Designing a minibinder for an RraA-like protein from Tuberaceae

The target is an RraA-like protein from Tuberaceae.

Target sequence: MARTPIIAPATTVQFTTTSNTTFRPSPTSTTPPAGAHFADLIAPDHAVVITQDTYTSNALVGGLVVARMRELGAPLVVVDGRVRDVPELKLPTYARGTSTVGAGAGSRVVGVGGEVIVARGEGGEGVRACQGDLVFGDEQGVVVFPRAVLERVVELARGVVLADREVLGDVLCGKGLAEAFREHRG

Starting binder sequence: SDRFKRFDFFNVRVKDPDGRYIDFLFLIPSDDRDPELRDRDDPEVRDRADARLEDILEHFDKYYDRFVDA

All structures and changes in binding described here are computational predictions, with no measurement to confirm them.

What happens when the starting binder receives R3G, F7M and F26Y? The step is predicted to be damaging, so the baseline stays. The binder's loop residue R3 lies against target K90 and L91, and glycine keeps only backbone hydrogen bonds. On the strands, M7 still meets target Y94 and Y26 still meets target V143. The pose shifts, and the missing arginine side chain may contribute.

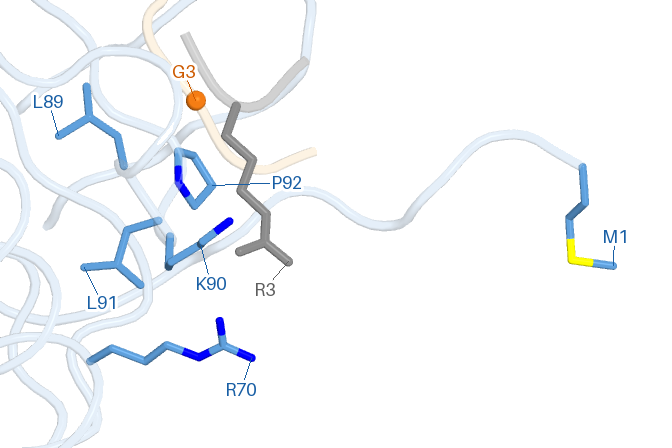
R3G near target L89, K90 and L91, with the old side chain gray, the new one orange and target residues blue. Here and below, any dashes link polar atoms that lie close in one sampled model; the text follows the consensus of the predictions, so the two can differ.

How does the binder fare with K5R, F7M, D50K and I56L? This combination is predicted to stabilize the complex and becomes the baseline. In the binder's first strand, R5 keeps the backbone bonds to target T93 and A95 and trades contact with target M1 for Y94, whose ring suits a long arginine side chain. M7 also rests on that ring. In the helix, K50 only grazes the target and L56 preserves the isoleucine's contacts. No single substitution can be credited.

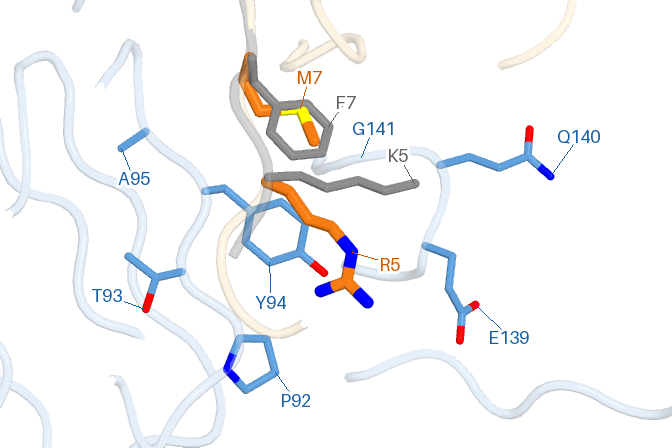
F7M and K5R beside target T93, Y94, A95 and G141.

What do the loop substitutions R38D, D42N and A70L do? The calculation disfavors them. Binder positions 38 and 42 make little or no contact before or after. At the binder's C-terminus, L70 keeps a backbone bond to target R147 but loses the alanine's fit against target A8, perhaps because it is bulkier.

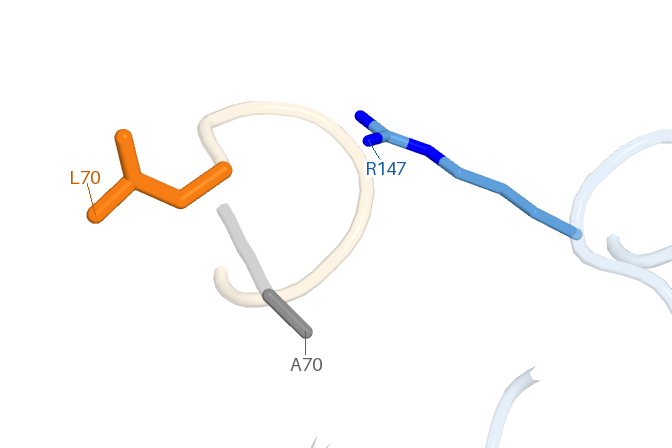
A70L near target R147, with the old binder overlaid on the new pose.

What follows from R20Y, R38M, L57M and R66Y? They are predicted to be strongly deleterious. On the binder's second strand, Y20 removes a positive charge near target R152 but also loses a backbone bond to it. M38 stays clear of the target. In the helix, M57 exchanges target V160 for V153, and Y66 lacks the arginine's hydrogen bond to the backbone of target P5. Relieving the repulsion apparently does not offset the other changes.

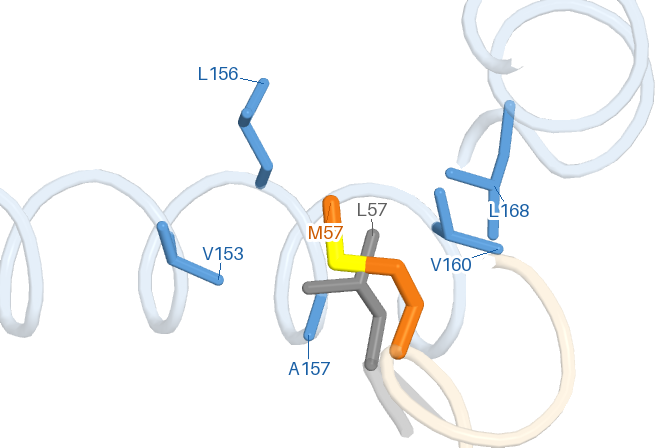
L57M among target V153, L156, A157 and V160.

How do F10K, L57A, Y64Q and R66Y compare with the baseline? The variant is predicted to bind much more weakly. Binder position 10 is peripheral either way, but the helix loses its grip as the pose shifts. A57 scarcely reaches the target, Q64 gives up the tyrosine's packing on target L150 and V154 and its hydrogen bond to E151, and Y66 leaves target P5 and I7. Less nonpolar contact along the helix is a plausible cause.

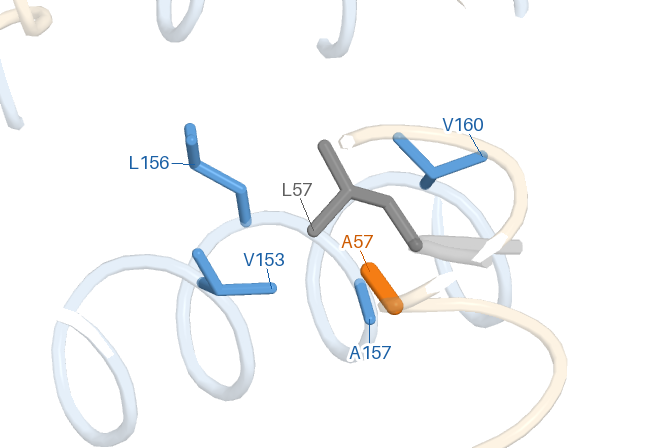
L57A facing target V153, L156, A157 and V160.

What is the effect of F4Y, R5M, F24H and L25K on the binder's strands? The step is predicted to be severely damaging, and no reliable pose emerges. In the baseline, F4 sits against target V83 and V86, and R5 against Y94. Binder F24 covers target V143, F145 and V153, while L25 meets V118, V127 and V144. Burying polar or charged groups on these hydrophobic surfaces is probably costly.

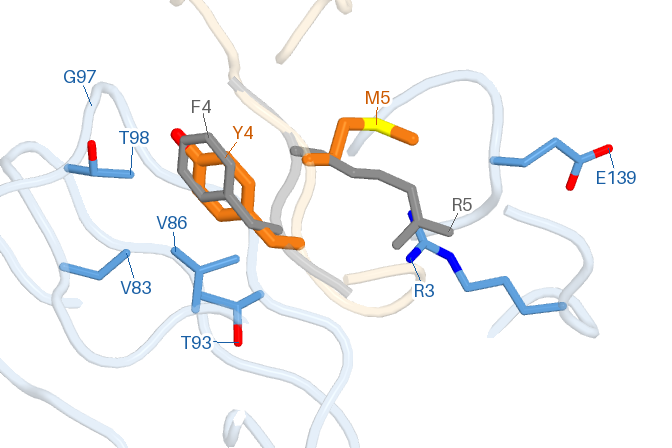
F4Y and R5M near target V83, V86, T93, G97 and T98.

What about F10H, I22D, F24R and A49Y? These are predicted to destabilize the complex greatly, leaving the binder's placement uncertain. Binder F10 and A49 only brush the target, whereas I22 rests on target V149 and R152 and F24 lies on its hydrophobic patch. Putting charges at these two strand positions is the likeliest problem.

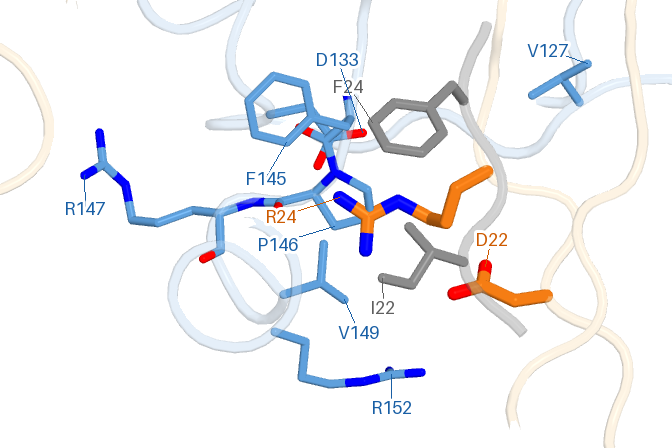
F24R and I22D near target F145, V149 and R152, with the variant overlaid on the baseline's pose.

How does the calculation treat R3Y, Y21W and R66G? It disfavors the set. Binder Y3 spreads across target L89 to P92 but lacks the arginine's hydrogen bond to the K90 backbone. In the shifted pose, W21 loses a backbone bond to target R152, and G66 has no side chain to reach target P5 or I7. Glycine may also loosen the helix.

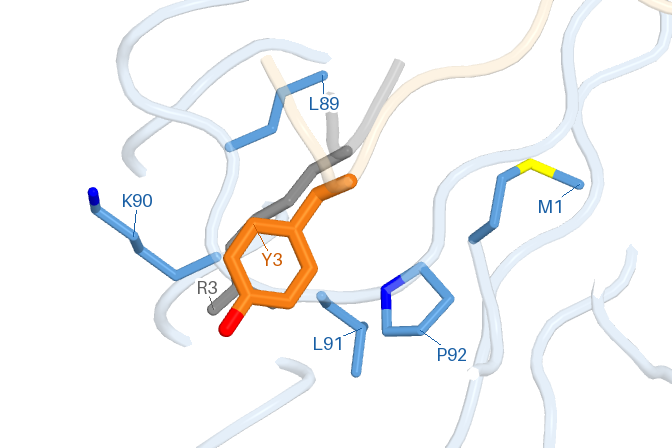
R3Y beside target L89, K90, L91 and P92.

What comes of N11Y, R52Y and Y63M? The prediction is strongly deleterious, with a shift in pose. On the binder's first strand, Y11 gains a hydrogen bond to the backbone of target E125. In the helix, Y52 loses the arginine's contacts, including a salt bridge with target D138, and M63 keeps target P5 and F136 but lets go of I7. The contacts do not reveal which change matters most.

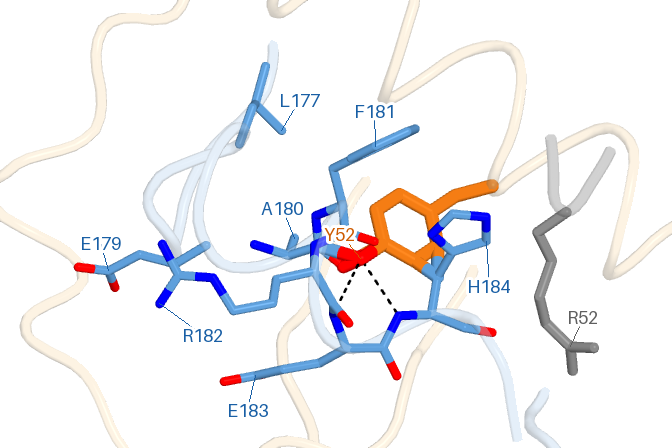
R52Y with target L177, F181 and H184, the old binder overlaid on the new pose.

What happens when R3Y is combined with R38F, D41H and K50M? The binder is predicted to bind more weakly. Its positions 38, 41 and 50 have at most glancing contact in the baseline and nothing steady afterward. Y3 again trades the hydrogen bond to target K90 for wider packing, and the pose moves. This suggests a preference for arginine, although R3Y is not tested alone.

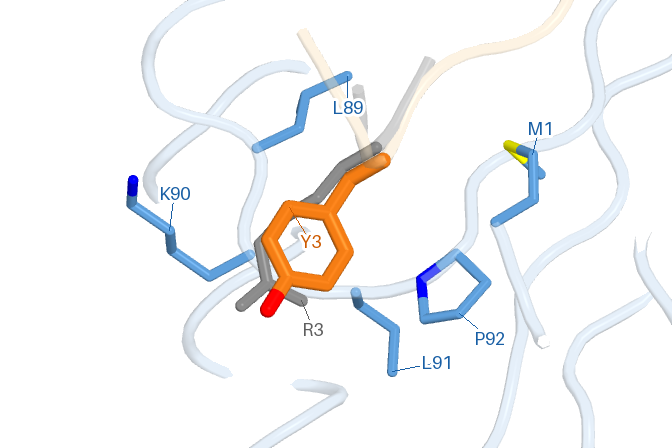
R3Y against target M1 and the stretch from L89 to P92.

How do D16S, R52L and L56D affect the complex? They are predicted to be advantageous and are carried into a new baseline. On the binder's first strand, S16 replaces a salt bridge to target R152 with a hydrogen bond. In the helix, L52 makes no steady contact, and D56 leaves target F136 and only skims V143. Elsewhere, binder N11 gains a hydrogen bond to the backbone of target G126, and binder P17 meets target E155. The local losses do not explain the gain, but they suggest that the D138 salt bridge and the packing at position 56 are dispensable.

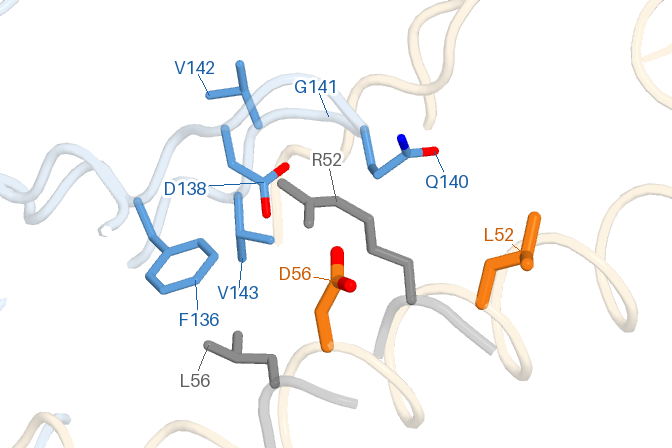
R52L and L56D near target F136, D138, Q140, G141 and V143.

What do R3E, F24I, L25V and D41T do to this baseline? The step is predicted to destabilize the complex. Binder E3 and T41 lose hydrogen bonds to the backbones of target K90 and G123, respectively. V25 preserves the leucine's contacts, but I24 only grazes the surface that phenylalanine covers. Hydrophobicity alone seems insufficient at position 24, where the ring's size probably matters.

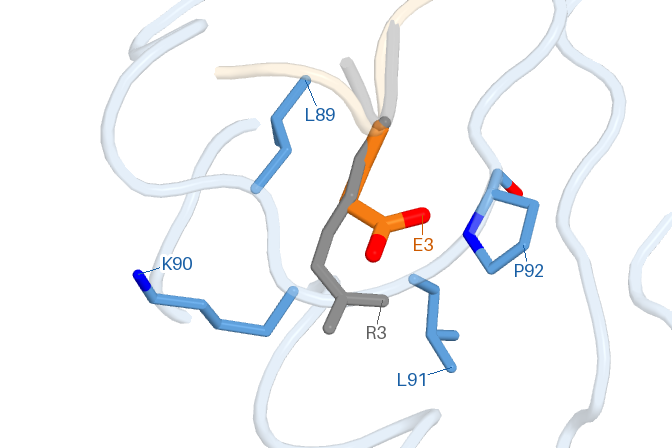
R3E beside target L89, K90, L91 and P92.

How does the binder respond to F9N, Y63D, Y64F and F67L? The set is heavily disfavored by the calculation and yields no dependable pose. Binder F9 normally fills a site lined by target V78, V79, A95 and V118. In the helix, Y63 and F67 cover target I7 and F136, and the Y64 hydroxyl is placed to bond with target E151. Removing several rings and that hydroxyl probably strips away too much of the interface.

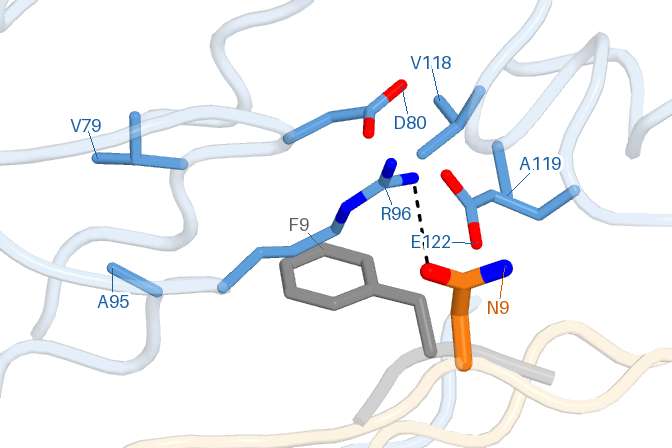
F9N among target V79, D80, A95, R96 and V118.

What is the result of N11A, L53V and D56L? They are predicted to be highly damaging. Binder A11 still touches target G126 and V127 but cannot make the asparagine's hydrogen bond. In the helix, V53 moves from target V143 to V171, while L56 regains its packing on target F136 and V143. That recovered contact does not rescue the step, and the lost bond may be part of the cost.

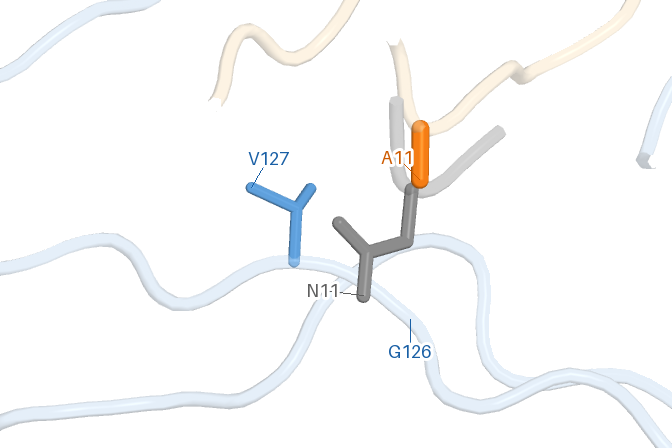
N11A beside target G126 and V127.

Where do F24G, L25F and Y63L leave the design? It is predicted to bind far more weakly, and its pose cannot be assigned with confidence. Glycine removes the binder's ring from target V143 and F145 and may weaken the strand. F25 may crowd the site by target V118 and V144, while L63 removes the ring next to target I7.

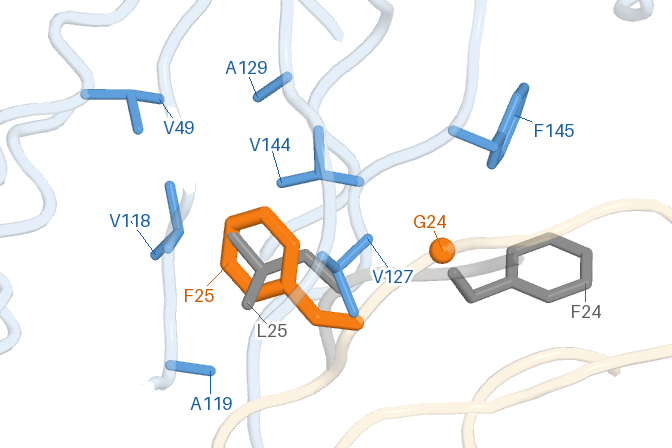
L25F and F24G near target V118, V127, V144 and F145.

The best design overall carries K5R, F7M, D16S, D50K, R52L and I56D relative to the start. It is predicted to bind much more tightly than the starting binder, with a confidently modelled interface.

Final binder sequence: SDRFRRMDFFNVRVKSPDGRYIDFLFLIPSDDRDPELRDRDDPEVRDRAKALLEDDLEHFDKYYDRFVDA

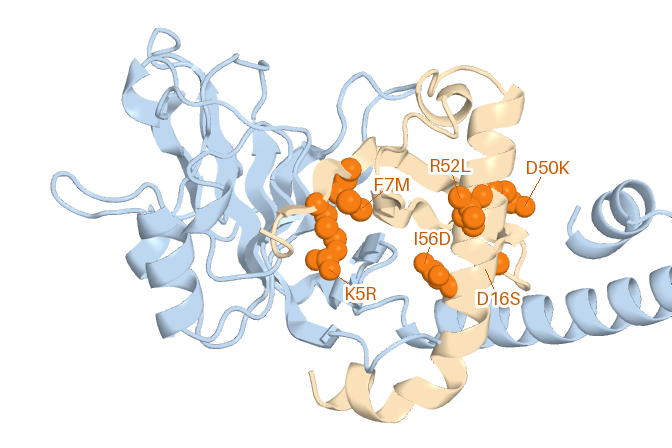
The final complex, with the target pale blue, the binder pale orange and side chains that differ from the start as orange spheres.

The predictions favor a binder that pairs its strands with the target's backbone, using positions 3, 5 and 7 against target T93 and A95, and positions 25 and 27 against V144 and V142. They favor aromatic side chains at binder positions 4, 9 and 24, over target V83/V86, V78/V118 and V143/F145, with aliphatic ones at 22 and 25. Along the helix, binder F60, Y63, Y64 and F67 cover the nonpolar surface around target I7, F136, F145 and L150. At the edges, the favored designs keep the hydrogen bonds of binder R3, N11 and R66 to the target's backbone, while positions 16, 52 and 56 can give up a salt bridge or packing.

Because every step combines substitutions, these preferences are inferences. The calculations argue chiefly against placing charged or polar groups at the hydrophobic strand positions, shrinking F24, removing the helix's aromatic rings, and trading edge hydrogen bonds for bulk.